# Substitutions in a nanobody against a DUF3253 domain-containing protein

Target, a DUF3253 domain-containing protein: MTDMETPEGKSPAKDDPVAVAILGALANVSSLSFKDIAVHIAEHRRRPKDGPELWKRYLNAVKQQAVFLARQGRVEIIRKGEVADPNDFKGIVRLRLAQKKPK

Starting nanobody, numbered sequentially along the chain: EVQLVESGGGLVQPGGSLTLSCAASGFTVSDYLMAWYRQAPGKKRELVAGIYSRGTTFYDDSVKGRFTISRDNAKNSVYLQMNSLRAEDTAVYYCARWNPFGGGSINAVWGQGTLVTVSS

The two are predicted to dock like this:
């Protein structure tokens, strides 16, 4: 019962596992870089033979899912303290959960 | 019974240092991801630092270069060394078993917290 309570009263489409990881990682922080999130994923999935650079394998997926979530209004990409256009941004950015505000 | 007990908080001047300790019982800290969180008045509890089972560490940007998380497996304890303290570091600090994907609230195991006050 409780897992079906979404903001719009619909069951959401299943999110990609990387999107789920992004949202979970952001829950108790002000922001994270894409690398921070990739490291969290890598450290959770790391096996004994994986090297220290495992996080690099997740970086592109993190970027793709961050843009997807930002287009949905669920996260914000932050550049120089300002919300960036998820379709057109450059440089060093951070990611945060979208702030609740009037449309 | 699973328990986490934080200690080491207190009043300190800006620029000062404190070491927080987290003693665990009922489980082995090296089997889990462990973290320090903090909650300032009127704010949500925030992740400060984490340590993975293999020893890799994570720090929030606001504390990088100033705070160090560490673990002593022989004492079943986690520590937070806090240097160059600032007024904005004032908060209740909590130790937790860390789930970086579910936020701290999904972890059912938290300590009671230790207060750090940074004031001139």
């Amino acid at each position: 019962m409780t897992d079906m309570e979404t903001p719009e009263g619909k069951s959401p489409a299943k999110d990609d596992p990387v999107a789920v990881a992004i949202l979970g990682a952001l829950a108790n922080v002000s922001s994270l870089s894409f690398k921070d999130i990739a490291v969290h994923i890598a450290e959770h999935r790391r096996r004994p033979k994986d090297g220290p650079e495992l996080w690099k394998r997740y970086l592109n997926a993190v970027k793709q899912q961050a843009v997807f979530l930002a287009r949905q209004g669920r996260v914000e990409i932050i550049r120089k303290g300002e919300v960036a256009d998820p379709n057109d941004f450059k440089g060093i950015v951070r990611l945060r959960l979208a702030q609740k505000k009037p449309k | 019974e699973v328990q986490l007990v934080e200690s080491g908080g207190g009043l300190v001047q800006p620029g000062g240092s404190l070491t927080l300790s987290c003693a665990a019982s009922g489980f082995t800290v090296s089997d889990y991801l462990m973290a320090w969180y903090r909650q300032a008045p009127g704010k949500k509890r925030e992740l400060v630092a984490g340590i993975y089972s293999r020893g890799t560490t994570f720090y929030d940007d606001s504390v990088k270069g100033r705070f160090t998380i560490s673990r002593d497996n022989a004492k079943n304890s986690v520590y937070l060394q806090m240097n160059s303290l600032r007024a904005e570091d004032t908060a209740v600090y909590y130790c937790a078993r860390w789930n970086p994907f579910g936020g701290g609230s999904i972890n059912a195991v938290w300590g009671q917290g230790t207060l750090v006050t940074v004031s001139s």

All structures and binding effects described here are computed predictions, not measurements.

## P to I at position 100, G to S at 102, G to P at 103

This variant's predicted affinity is lower than that of the starting design, the running best. In CDR3, P100 originally rests against target H40, while the glycines skim the patch around target G24. The variant has no reliable pose, and no single substitution can be blamed.

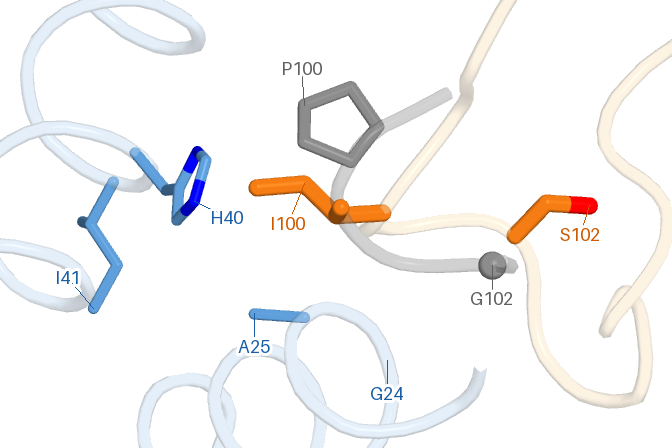
Substitutions P to I at 100 and G to S at 102, with old side chains gray, new ones orange, and target G24, A25, H40 and I41 blue. In every panel, a dashed line is a polar contact in that particular model; the description keeps to bonds found in a majority of the models.

## T to V at position 56, N to L at 99, N to D at 107

With these substitutions, predicted affinity falls. Valine lacks the hydroxyl with which CDR2's T56 can hydrogen-bond to target E43. That may matter, but the pose becomes uncertain, and the two CDR3 asparagines could contribute despite lacking steady contacts.

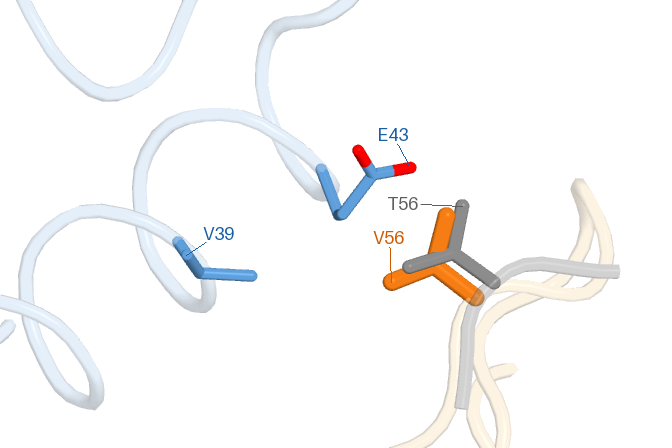
T to V at 56, with target V39 and E43.

## P to I at position 100

With isoleucine alone, modelled affinity is diminished. Proline's packing on target H40 gives way to an unsettled pose, so its rigid ring may help organize CDR3 in this sequence.

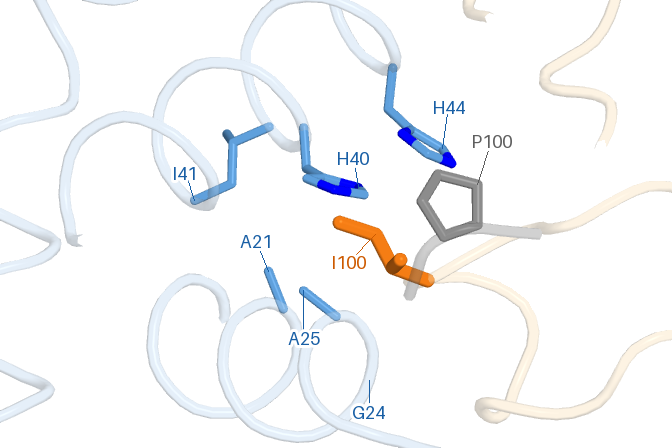
P to I at 100, with target residues including A25, H40 and H44.

## R to K at position 54

In the lysine variant, the predicted interaction is weakened. R54 in CDR2 lies against target R46 despite their like charges, whereas lysine yields no dependable pose. Flat guanidinium groups can stack, which suggests that shape matters here.

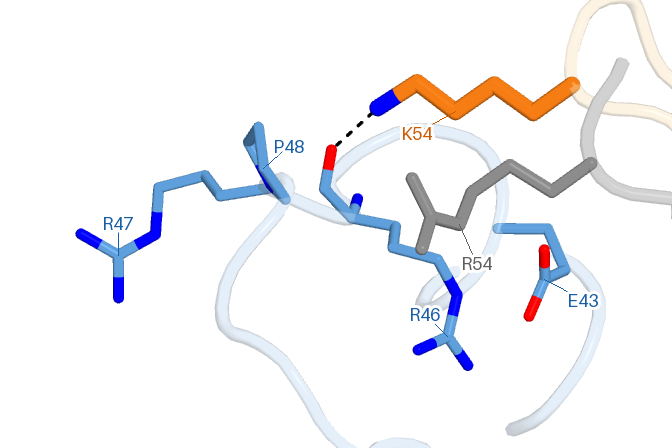
R to K at 54, with target E43, R46, R47 and P48.

## F to H at position 58

The histidine variant's computed affinity is lower than the running best's. F58 in CDR2 covers target L32, D36 and H40. A smaller, more polar ring probably fills this patch less well, though its placement is uncertain.

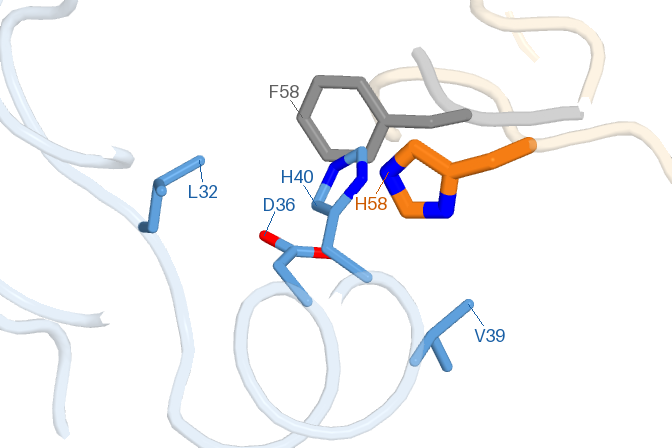
F to H at 58, with target L32, D36, V39 and H40.

## L to H at position 33

When histidine enters this CDR1 position, predicted affinity rises sharply, and the variant becomes the running best. Leucine has no steady partner; histidine grazes target E43 and H44, and binder F101 gains packing on target A25. A polar ring may suit those polar neighbours better, but such modest contacts do not fully explain the gain.

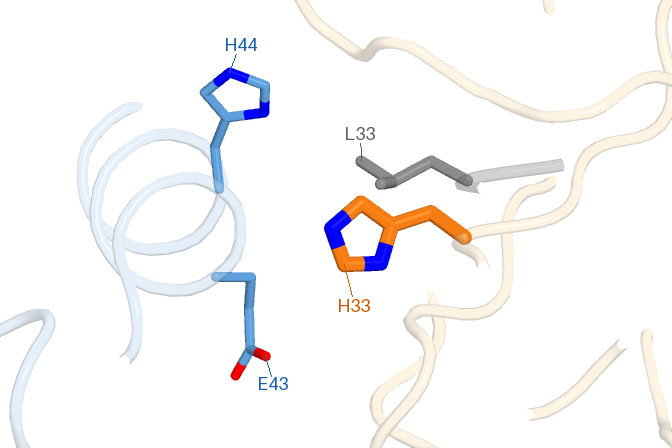
L to H at 33, with target E43 and H44.

## R to Y at position 54, N to P at 99, P to S at 100

Modelled affinity is greatly diminished by this combination. In the running best, R54 meets target R46 and forms a salt bridge with target E43, while P100 touches target H40. Tyrosine cannot keep that bridge, and moving the proline may reshape CDR3, but no reliable pose distinguishes these explanations.

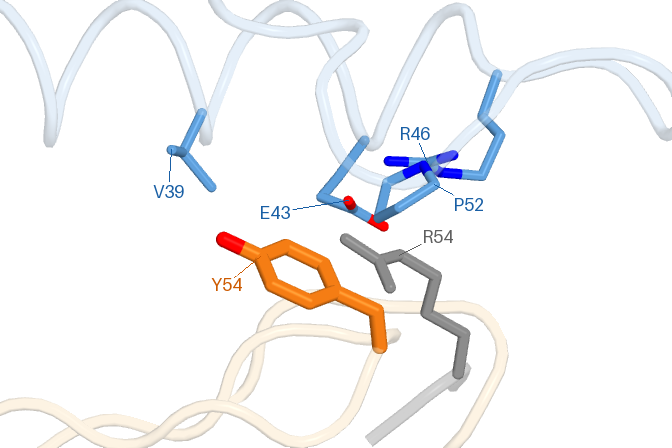
R to Y at 54, with target V39, E43, R46 and P52.

## P to I at position 100, with H33 present

In this isoleucine variant, the predicted interaction is about as strong as before, and the running best stands. Proline contacts target H40; isoleucine also reaches target A25 and H44. Binder H33 settles against target H44, but binder F101 loses its packing on target A25 and H40, so gains and losses may cancel.

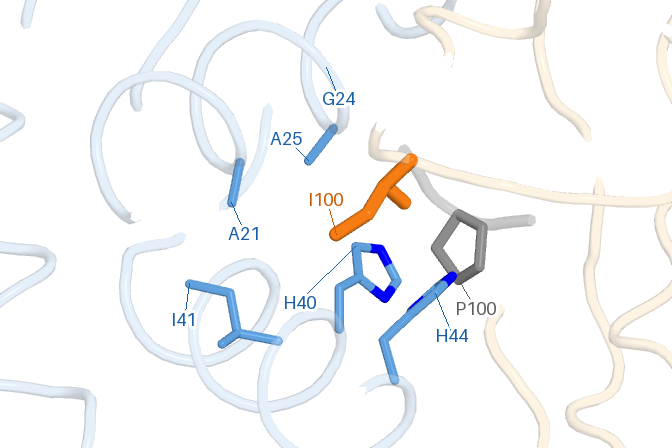
P to I at 100, with target residues including A25, H40 and H44.

## G to P at position 103

The proline variant's expected affinity is about the same, and it is not kept. Glycine has no steady contact here, while proline brushes target A27 and N28. Binder G102 gains a backbone hydrogen bond to target N28, apparently without net benefit.

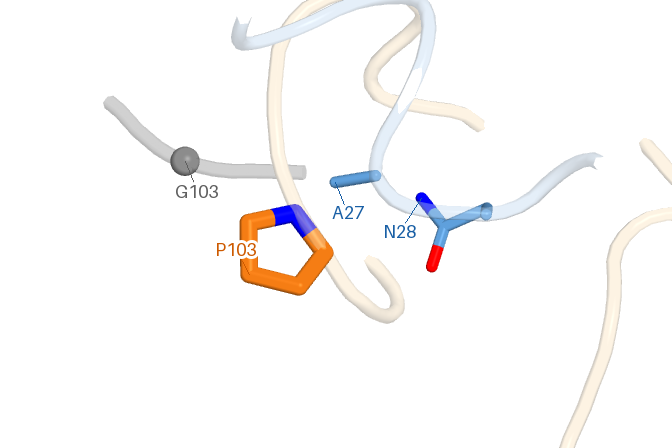
G to P at 103, the old binder overlaid on the new pose, with target A27 and N28.

## F to R at position 58, F to W at 101, I to Y at 106

With these substitutions, predicted affinity falls steeply. Binder F58 had covered target V29, L32, D36 and H40, and F101 had nestled among target A21, A25, H40, I41 and H44; I106 had no steady partner. Charge at 58 or bulk at 101 could disrupt this packing, although the new pose is unresolved.

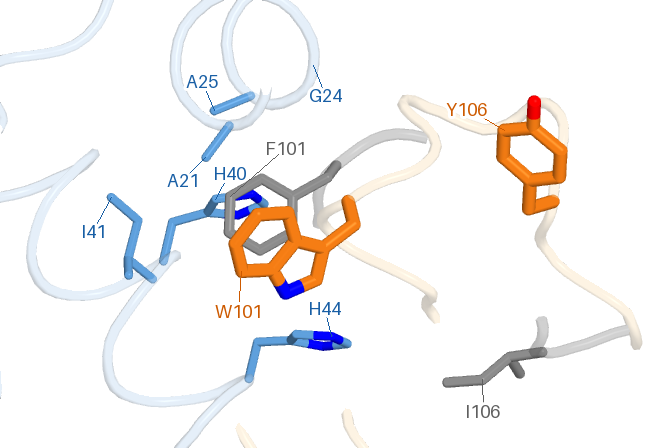
F to W at 101 and I to Y at 106, with target residues including A21, H40 and I41.

## W to L at position 98, N to P at 99, F to G at 101

Computed affinity is much diminished by these CDR3 substitutions. They remove W98's ring from target H40 and F101's from its broad patch, while proline constrains the backbone. No dependable pose emerges; lost aromatic packing is a plausible cause.

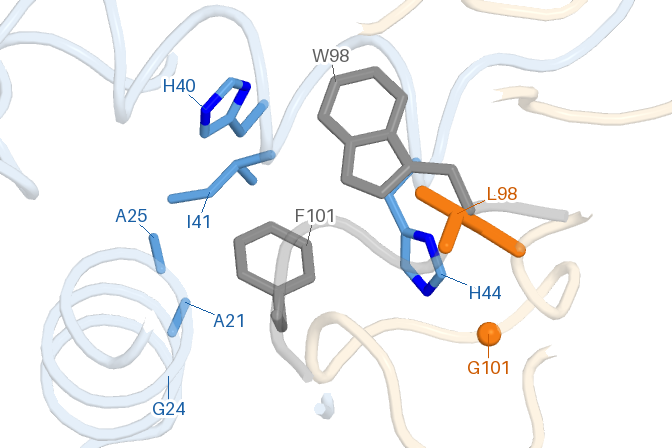
W to L at 98 and F to G at 101, overlaid on the earlier pose, with target residues including A21, H40 and I41.

## S to R at position 53, T to S at 56, I to G at 106

In this variant, the predicted interaction is strengthened, and all three substitutions carry forward. R53 lightly reaches target E43 and R46, where serine had no steady contact. S56 only grazes target E43, giving up threonine's hydrogen bond, and position 106 still lacks a partner.

Binder Y52 gains packing on target V39, while F58 loses target V29 and F101 loses target A25. Binder K64 also no longer sits near target R94, perhaps easing repulsion. No one substitution can take the credit.

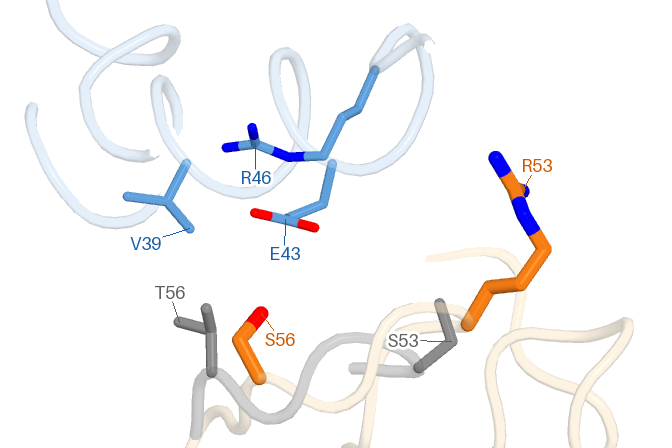
S to R at 53 and T to S at 56, with target V39, E43 and R46.

## P to I at position 100, with R53, S56 and G106 present

The isoleucine variant's predicted affinity is now higher, making it the running best. Like proline, I100 rests on target H40. Elsewhere, binder K44 gains a hydrogen bond to the backbone of target A27, L47 gains packing on target N28, and F101 trades target M4 for A25. Since the same substitution was earlier unfavorable, then neutral, its value seems to depend on the surrounding sequence.

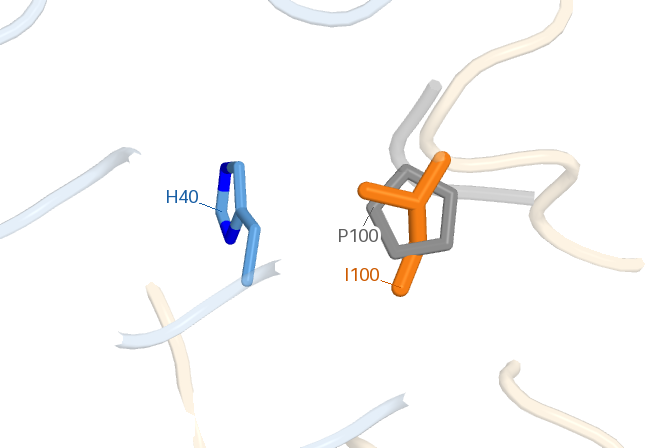
P to I at 100, with target H40.

## R to N at position 54

When asparagine replaces arginine, predicted affinity drops sharply. N54 hydrogen-bonds to target E43 but gives up packing on target R46, and the new contacts of binder K44 and L47 disappear. Together with the lysine result, this suggests a need for arginine's long reach and flat tip.

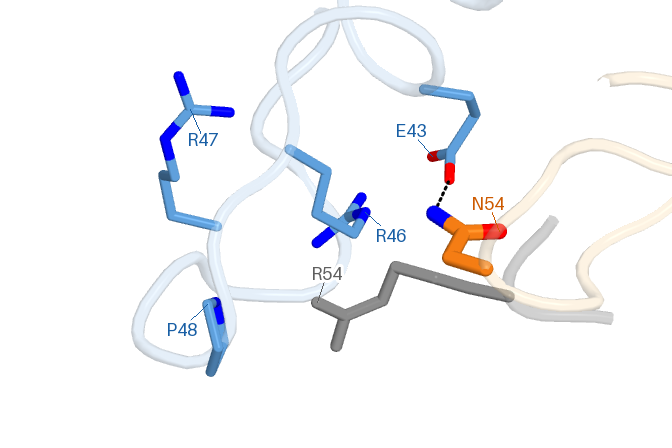
R to N at 54, with target E43, R46, R47 and P48.

## S to T at position 56, N to M at 99, G to P at 103

Modelled affinity is diminished versus the running best. Position 56 still grazes target E43, and 99 still lacks a steady partner. Proline loses glycine's light touch on target G24, A27 and N28, but this small difference leaves the cause unclear.

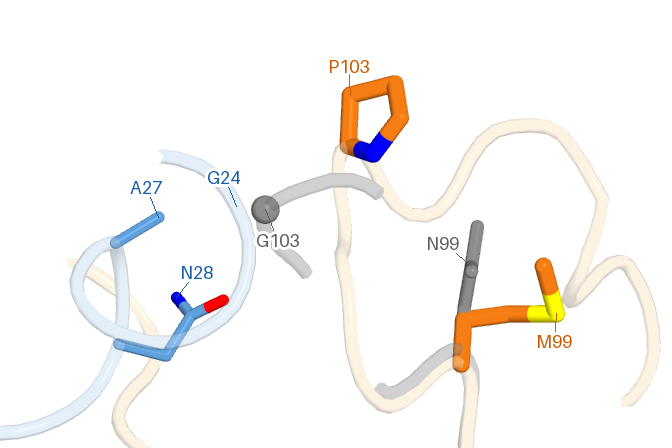
N to M at 99 and G to P at 103, with target G24, A27 and N28.

## F to M at position 58

In the methionine variant, the predicted interaction is greatly weakened. M58 keeps target L32 but loses D36 and H40, and the pose shifts. Binder D60 gains a hydrogen bond to target S30, while K44 and R45 lose theirs to target A27 and N28, and F101 leaves target A21. As with histidine, the replacement seems unable to match phenylalanine's broad nonpolar face.

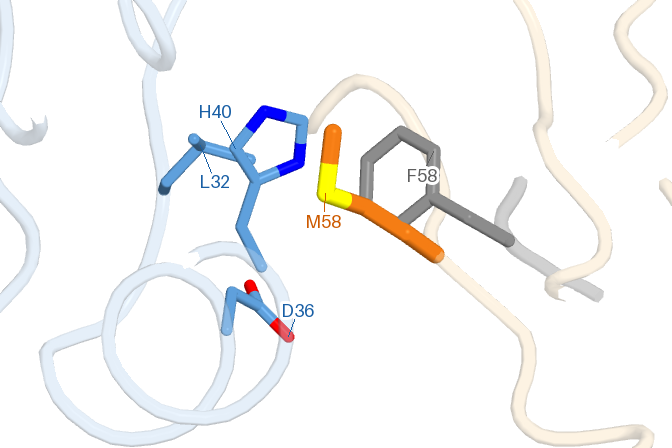
F to M at 58, with target L32, D36 and H40.

## What this target wants from a binder

The best design carries L to H at position 33, S to R at 53, T to S at 56, P to I at 100 and I to G at 106. Its interface is confidently modelled, and its predicted binding is far better than the start's.

Final sequence: EVQLVESGGGLVQPGGSLTLSCAASGFTVSDYHMAWYRQAPGKKRELVAGIYRRGSTFYDDSVKGRFTISRDNAKNSVYLQMNSLRAEDTAVYYCARWNIFGGGSGNAVWGQGTLVTVSS

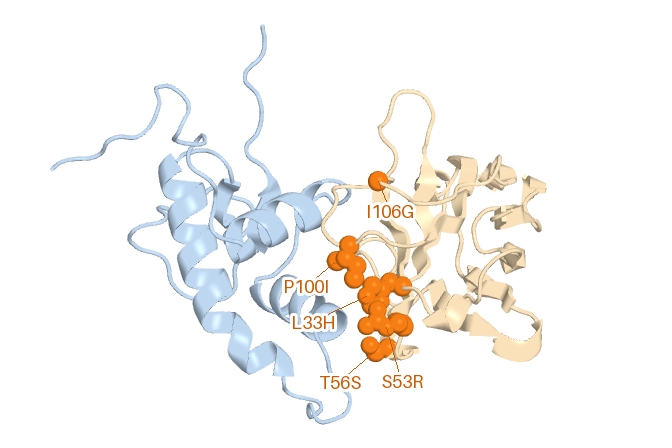
The final complex, with the target pale blue, the binder pale orange and the substituted side chains as orange spheres.

The predictions favor surrounding target H40 with aromatic side chains: binder Y52, F58, W98 and F101. Y52 also hydrogen-bonds to it, F58 extends to target L32 and D36, and F101 reaches target A21, A25, I41 and H44. Target N28 provides a second anchor, meeting binder Y37 and the backbones of R45, L47 and G104. Binder K44 bonds to the backbone of target A27, and D61 forms a salt bridge with target R94.

They also favor histidine at 33, arginine at 54 against target R46, and isoleucine at 100 once the other retained substitutions are present. They disfavor lysine or asparagine at 54, histidine or methionine at 58, and the tested combinations that replace CDR3's aromatic residues. In these models, a new hydrogen bond does not make up for lost packing at 54 or 58.